Q: The target is a DUF2634 domain-containing protein from Paenibacillaceae, and the binder is an 86-residue minibinder.

Target: MDDREARLFRIEQLKQRITRDKSHGSLFDECIDALGSETRIYSLEASQNIVTTMVNTFNFTRWGRLDWNGFAYNGNLIRINELMKLEFINTNEDYQIIWDEYSLPVVESSLVKIIENFDDVIAVGFDTWIINFELGIIIENHHEGEITIGVKKLF

Starting binder: SDEVLKELEEVEKLMEEYKELAKKMGISASDNFAFNKIYGYYEELRYYFSKKDLDPNSEKYQKQRKILISAKKEIELLIERAEEEQ

Predicted starting complex, target first:
Amino acid sequence: MDDREARLFRIEQLKQRITRDKSHGSLFDECIDALGSETRIYSLEASQNIVTTMVNTFNFTRWGRLDWNGFAYNGNLIRINELMKLEFINTNEDYQIIWDEYSLPVVESSLVKIIENFDDVIAVGFDTWIINFELGIIIENHHEGEITIGVKKLF
Amino acid sequence: SDEVLKELEEVEKLMEEYKELAKKMGISASDNFAFNKIYGYYEELRYYFSKKDLDPNSEKYQKQRKILISAKKEIELLIERAEEEQ
């Protein structure tokens, strides 16, 4: 079993145990605790506006998946820490985390914190998007485990 | 099972209910990203649970059941929010 498969298996086992014992909110709380005290949590109203901005900034299909045809660069990652190998990635920049559930707020944290705690971040929902709007960078973690990065324009 | 197929039918009916609410509000349901996510999950679930010889104890089956439960919750919240905005 490769490292990615082992990681996904552990994450799924954790989700099953927590769901059986706790609400979906406890996984969110665990994620916020892991990301740390400098994490920003948006109001639900602001969160809905940010989601609208995501959809208007990046092309999404009517099934709620990214349409990769509009990107100057896109690629798959086996592991999230491969982001550190990309020269246009600055891990000190703040990124917004968007989960696939209407009731969850948008959260903002530094990319380095998100990478360090990725298992806790993706455990909150089924599909997760990690975005820097200013730079036009979006990362999608699909519920089947595929991680994809897209850059709308390279300057 | 019959219970899963009934749950899928319930999600489909709730999606149709949301489409009618959106129409009354002068918008298309497909303009709502949350609806599009639910629709995408519904189509995936419909395809998965139509298969034969599914093992209810498998990890894949249990994961798809969780997505179904979440999709139903999410469409119910979407309807509730839309009704509050009328």

What is the site like?

A: The target offers a hydrophobic patch around Val51, Met54, Val55, Phe60 and Trp129, alongside loops mixing acidic residues with the rings of Tyr102, Phe126 and His143. Every structure and binding outcome here is computed rather than measured.

Q: Each step makes one swap in the incumbent, the best design so far. I claim Phe33Leu improves the starting binder. Agree or disagree?

A: Disagree; predicted binding is far worse. Phe33, on binder helix 2, nestles against the target's Val51, Met54, Val55, Phe60, Gly64 and Trp129. The variant has no reliable placement. Leucine is hydrophobic too, but may be too small to fill this patch.

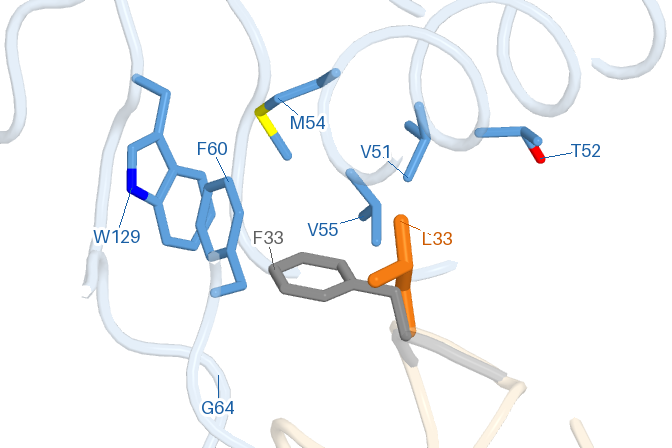
Phe33Leu overlaid on the earlier pose near target Met54, Phe60 and Trp129, with the old side chain gray, the new orange and target residues blue. Throughout, dashed lines are the polar contacts of just the one model drawn; some don't hold up in repeat predictions, and the text doesn't count them.

Q: What would you expect Lys63Tyr to do to binding strength?

A: Probably nothing; the prediction is about level, so the incumbent stays. On binder helix 3, tyrosine keeps lysine's packing and backbone hydrogen bond with target His143 and adds contact with target Phe126. Binder Lys60 loses its salt bridge to target Glu144, possibly cancelling any gain.

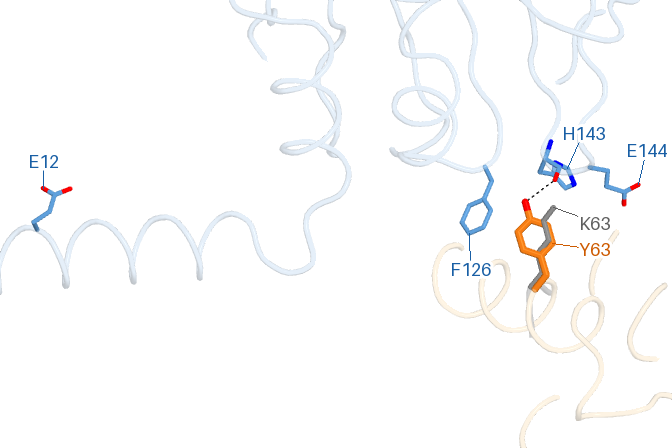
Lys63Tyr with target Glu12, Phe126, His143 and Glu144.

Q: Tell me what Glu74Tyr does to affinity.

A: It sharply lowers predicted affinity. Glu74, on binder helix 3, touches target Glu101 and Tyr102 and hydrogen-bonds to the latter's backbone. Tyrosine would remove the like-charge pairing with Glu101, yet no trustworthy complex emerges. The ring may not fit there.

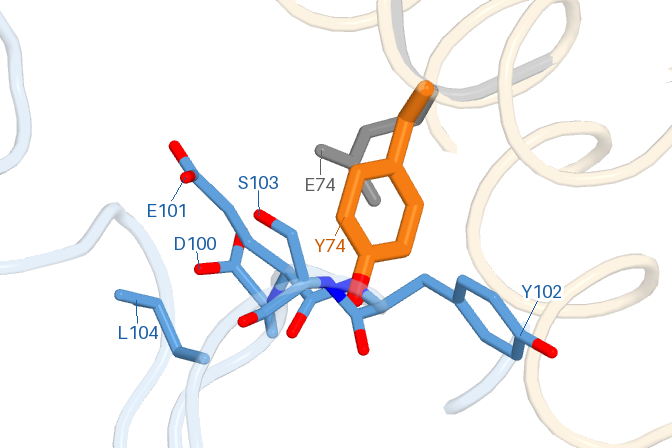
Glu74Tyr overlaid on the earlier pose near target Glu101 and Tyr102.

Q: Claim: Tyr39Met binds better than the incumbent. Agree?

A: Disagree; it is predicted to be about equal and is not kept. Tyr39, on binder helix 2, rests against target Trp63, whereas methionine only grazes target Arg62 and Trp63. That ring contact seems to contribute little.

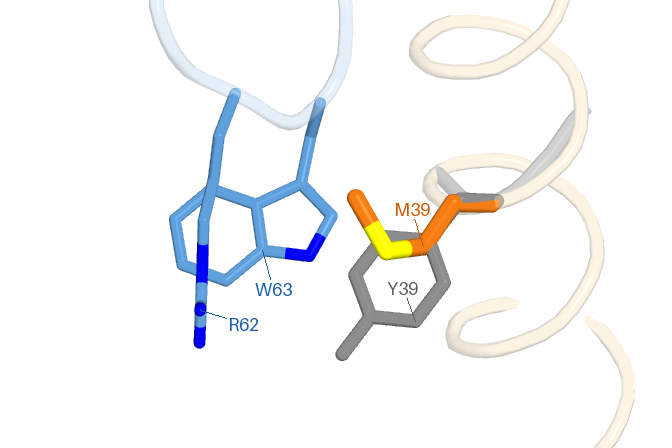
Tyr39Met with target Arg62 and Trp63.

Q: What effect, if any, would you expect from Lys37Leu?

A: Stronger predicted binding, making this the new incumbent. Lys37, on binder helix 2, forms a salt bridge with target Asp127 and a hydrogen bond to target Gly64's backbone. Leucine gives these up, but stays against the target's Gly64 and Trp129 and reaches its Asp100. Binder Tyr41 also gains packing with target Asp127. Beside that tryptophan, a nonpolar side chain may be cheaper to bury than a charge.

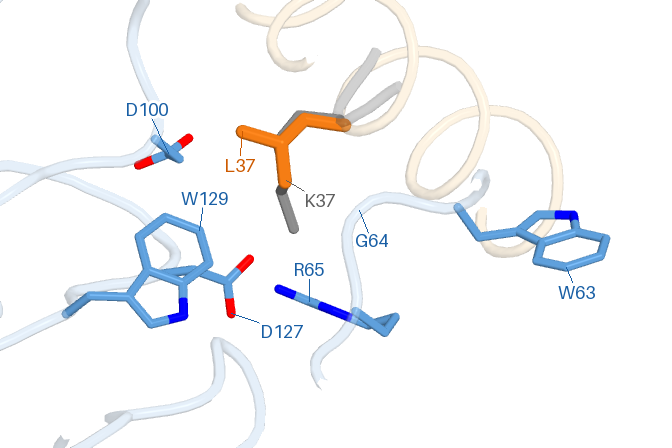
Lys37Leu with target Gly64, Asp100, Asp127 and Trp129.

Q: With Leu37 in place, tell me what Phe33Leu does to affinity.

A: It again lowers predicted affinity steeply, leaving no dependable pose. Binder Phe33 still occupies the same hydrophobic patch in the incumbent, and Leu37 apparently cannot make up for losing the ring.

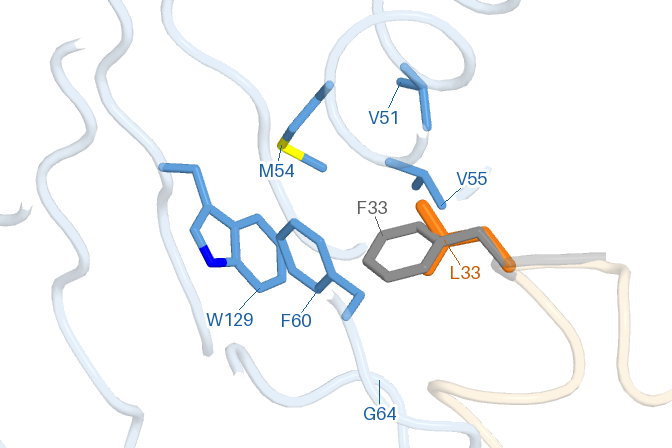
Phe33Leu overlaid on the earlier pose near target Val51, Met54, Val55 and Trp129.

Q: I claim Lys63Leu beats the incumbent. Do you agree?

A: No, modelled binding is far worse. Binder Lys63 hydrogen-bonds to the backbone of target His143, which leucine's side chain cannot do. That loss is a plausible cause, though the variant's own contacts are uncertain.

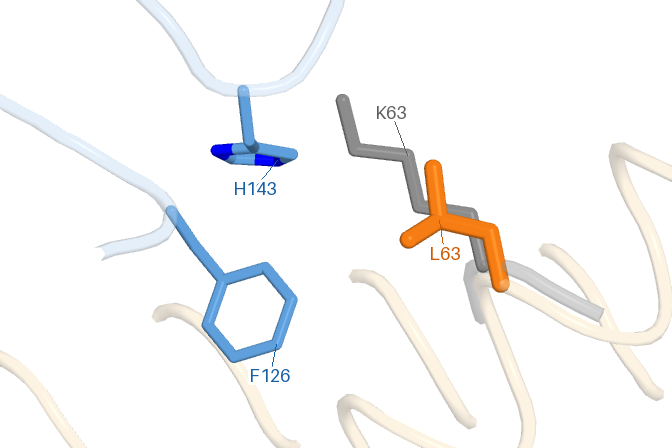
Lys63Leu overlaid on the earlier pose near target Phe126 and His143.

Q: How would you expect Leu78Tyr to affect binding?

A: It is predicted to weaken it greatly. In the incumbent, Leu78 on helix 3 leans against target Tyr102. The variant cannot be placed with confidence; perhaps a bulkier, rigid ring crowds that spot.

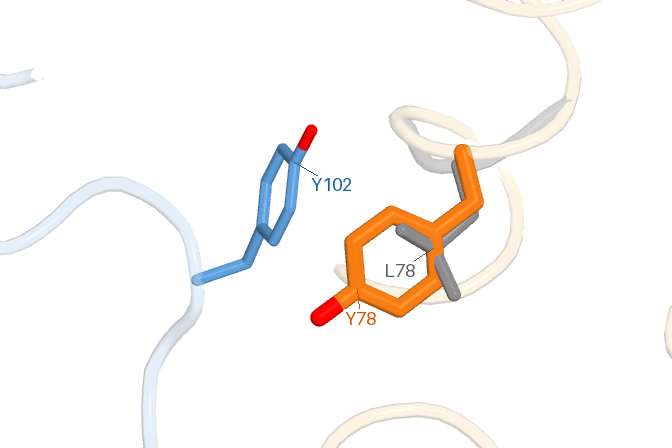
Leu78Tyr overlaid on the earlier pose near target Tyr102.

Q: What does Ile67Tyr do to affinity?

A: Predicted affinity drops a long way. Ile67, on binder helix 3, fits against target Phe126 and His143. Tyrosine gives no convincing arrangement, which suggests these rings accommodate a compact neighbour more easily.

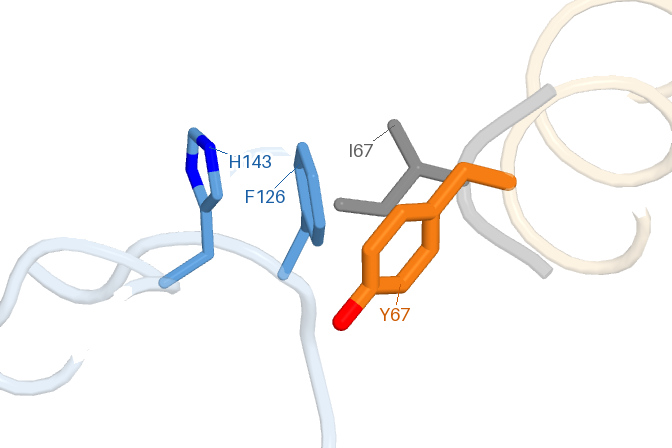
Ile67Tyr with target Phe126 and His143.

Q: Claim: Phe33Tyr is a better binder than the incumbent. Agree or disagree?

A: Disagree; it is computed to be far worse, with no settled pose. Tyrosine keeps binder Phe33's ring but brings a hydroxyl to the target's hydrophobic patch, where it may lack room or a polar partner. Together with the leucine results, this suggests a close fit to phenylalanine.

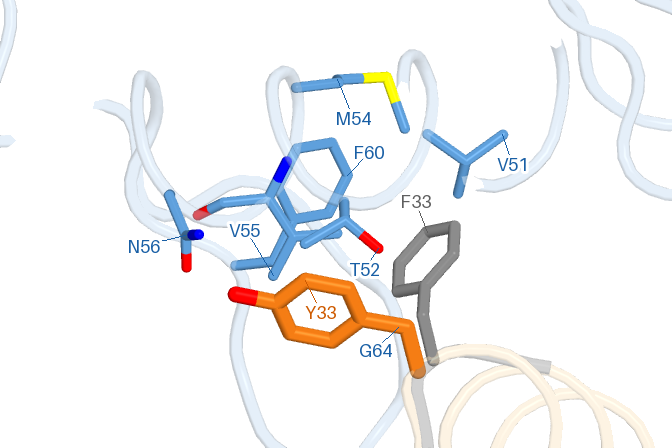
Phe33Tyr overlaid on the earlier pose near target Val51, Met54, Val55 and Phe60.

Q: What do you expect from Glu74Phe?

A: Much weaker predicted binding, and no reliable complex. Phenylalanine cannot reproduce binder Glu74's hydrogen bond to target Tyr102's backbone. Both aromatics fare badly, so that bond or glutamate's slimmer shape may outweigh repulsion from target Glu101.

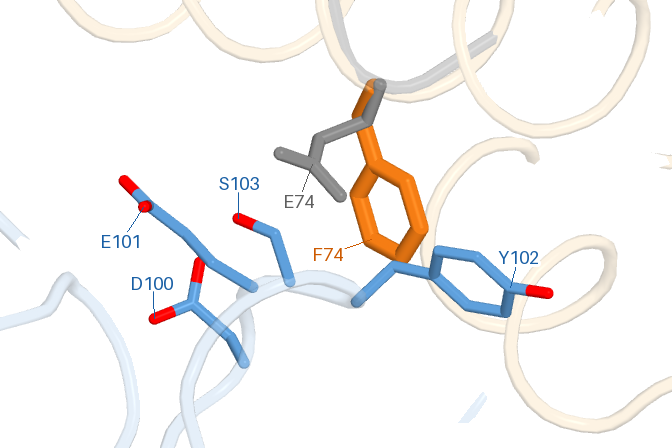
Glu74Phe overlaid on the earlier pose near target Glu101 and Tyr102.

Q: Tell me how Tyr41Phe affects affinity.

A: It lowers modelled affinity severely. Tyr41, on binder helix 2, hydrogen-bonds to target Asp100 and Asp127 while lying against them and target His143. Removing just the hydroxyl leaves the placement uncertain, so those bonds probably matter a great deal.

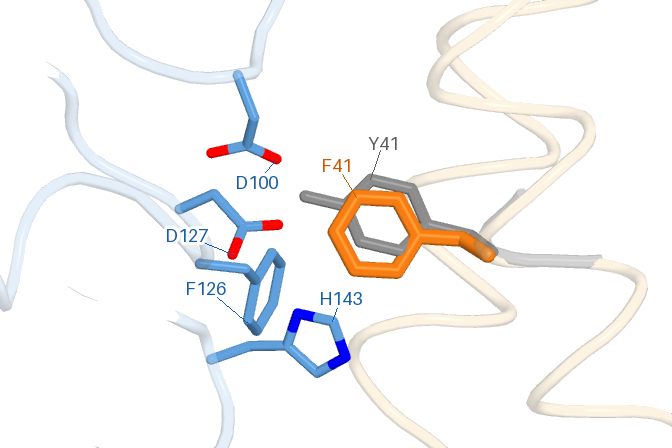
Tyr41Phe overlaid on the earlier pose near target Asp100, Asp127 and His143.

Q: Suppose I claim Asn36Tyr improves on the incumbent.

A: I disagree; predicted binding is far poorer. Asn36, on binder helix 2, sits against target Arg62. Aromatic rings often pair well with arginine, but this variant finds no credible pose, possibly for lack of space.

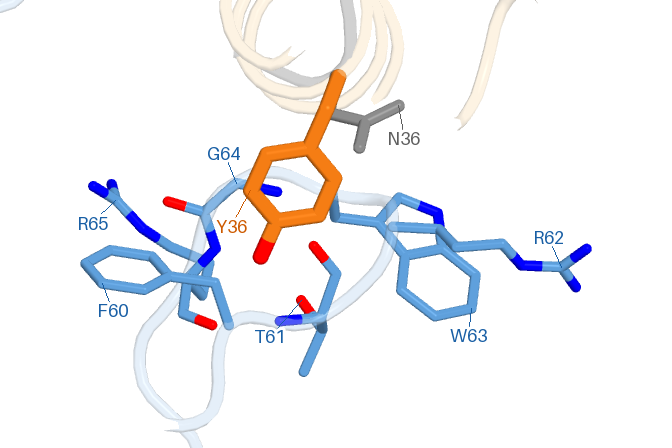
Asn36Tyr overlaid on the earlier pose near target Arg62, Trp63 and Gly64.

Q: What would you expect Asn36Met to do?

A: Probably weaken binding, though the predicted loss is smaller than with tyrosine. Methionine retains the contact with target Arg62 and adds target Gly64, so the contacts alone do not explain the decline. A small polar residue may suit this loop better.

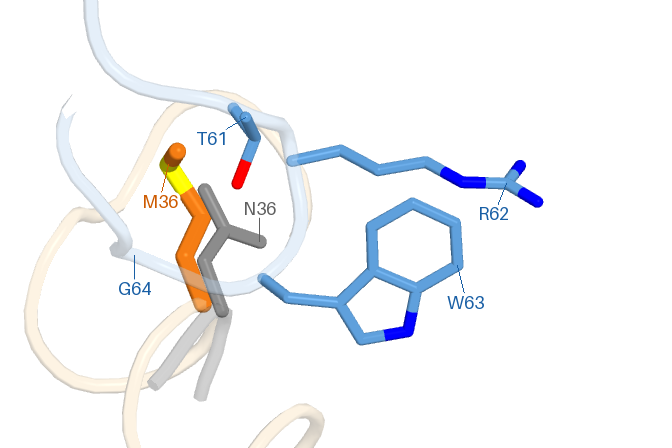
Asn36Met with target Thr61, Arg62, Trp63 and Gly64.

Q: Tell me what Leu78Ser does to affinity.

A: It cuts predicted affinity heavily and leaves the pose unresolved. Small, polar serine probably cannot replace binder Leu78 against target Tyr102. Since tyrosine also fares badly, a medium-sized hydrophobic side chain seems preferred.

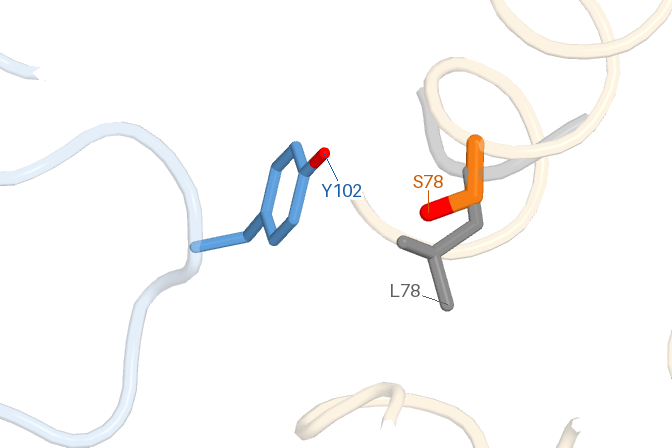
Leu78Ser overlaid on the earlier pose near target Tyr102.

Q: Claim: Gly40Ala binds better than the incumbent. Agree?

A: Disagree; it is predicted to bind far worse, without a dependable placement. Gly40, on binder helix 2, only brushes target Trp63, which explains little. Alanine usually favors helices, but its methyl might obstruct a close approach to the target.

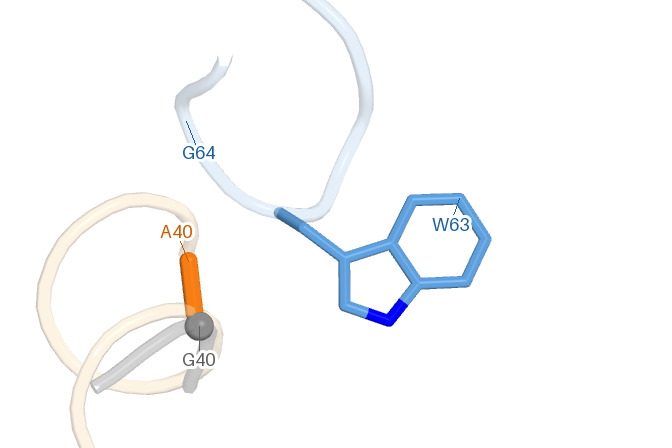
Gly40Ala overlaid on the earlier pose near target Trp63 and Gly64.

Q: What would you expect of Lys63Tyr now that the binder carries Leu37?

A: Far weaker predicted binding. The incumbent's Lys63 hydrogen-bonds to target His143's backbone, and the variant has no trustworthy pose. The same swap is about neutral in the starting binder, so its effect appears to depend on binder position 37, though the contacts do not show why.

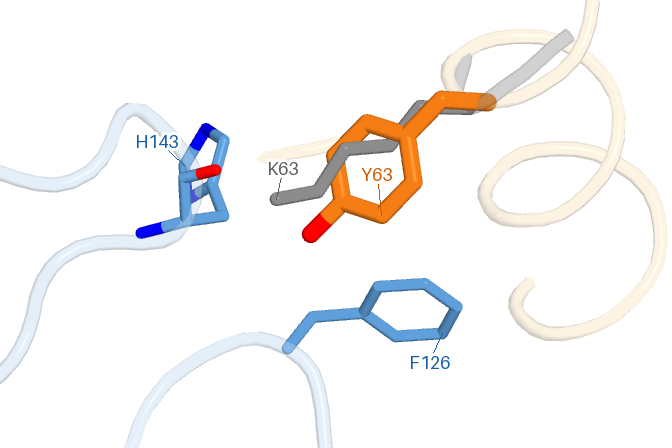
Lys63Tyr overlaid on the earlier pose near target Phe126 and His143.

Q: What does Ser70His do to affinity?

A: It raises predicted affinity, and the variant becomes the incumbent. Ser70, on binder helix 3, touches only target Phe126. Histidine keeps that contact, reaches target Asp100 and Glu101, and hydrogen-bonds to Asp100's side chain and backbone. Binder Leu77 also comes against target Tyr102. The larger polar ring seems to span a gap to the acidic loop that serine leaves open.

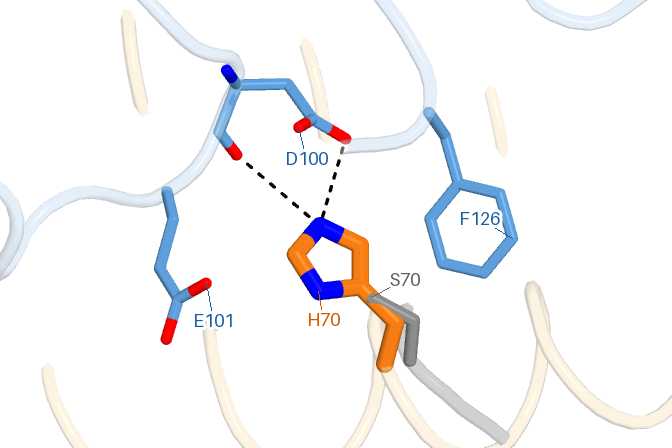
Ser70His with target Asp100, Glu101 and Phe126.

Q: Which design comes out best overall?

A: The one carrying Lys37Leu and Ser70His, predicted to bind far better than the start, with a confidently modelled interface.

Final binder: SDEVLKELEEVEKLMEEYKELAKKMGISASDNFAFNLIYGYYEELRYYFSKKDLDPNSEKYQKQRKILIHAKKEIELLIERAEEEQ

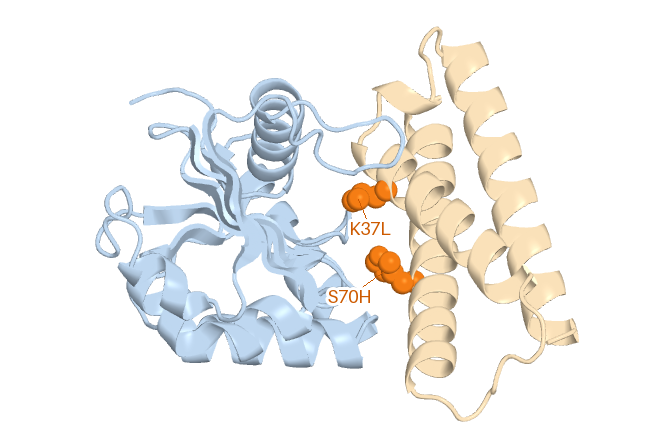
The final complex, with the target pale blue, the binder pale orange, and the Lys37Leu and Ser70His side chains as orange spheres.

Q: What does this target want from a binder?

A: On binder helix 2, the predictions favor Phe33 in the target's hydrophobic patch, nonpolar Leu37 beside target Trp129, and Tyr41 offering its hydroxyl to target Asp100 and Asp127. They favor keeping binder Asn36 and Gly40 small, while position 39 tolerates methionine.

On binder helix 3, they favor hydrogen-bonding side chains: Lys63 to target His143, His70 to target Asp100, and Glu74 to target Tyr102. The binder's aliphatic Ile67 and Leu78 supply packing against the target's rings.

They disfavor new aromatics at binder positions 36, 67, 74 and 78, and at 63 once Leu37 is present. They also argue against leucine or tyrosine at 33, alanine at 40, phenylalanine at 41, leucine at 63 and serine at 78. Even a hydroxyl or a methyl can change predicted binding greatly at this site.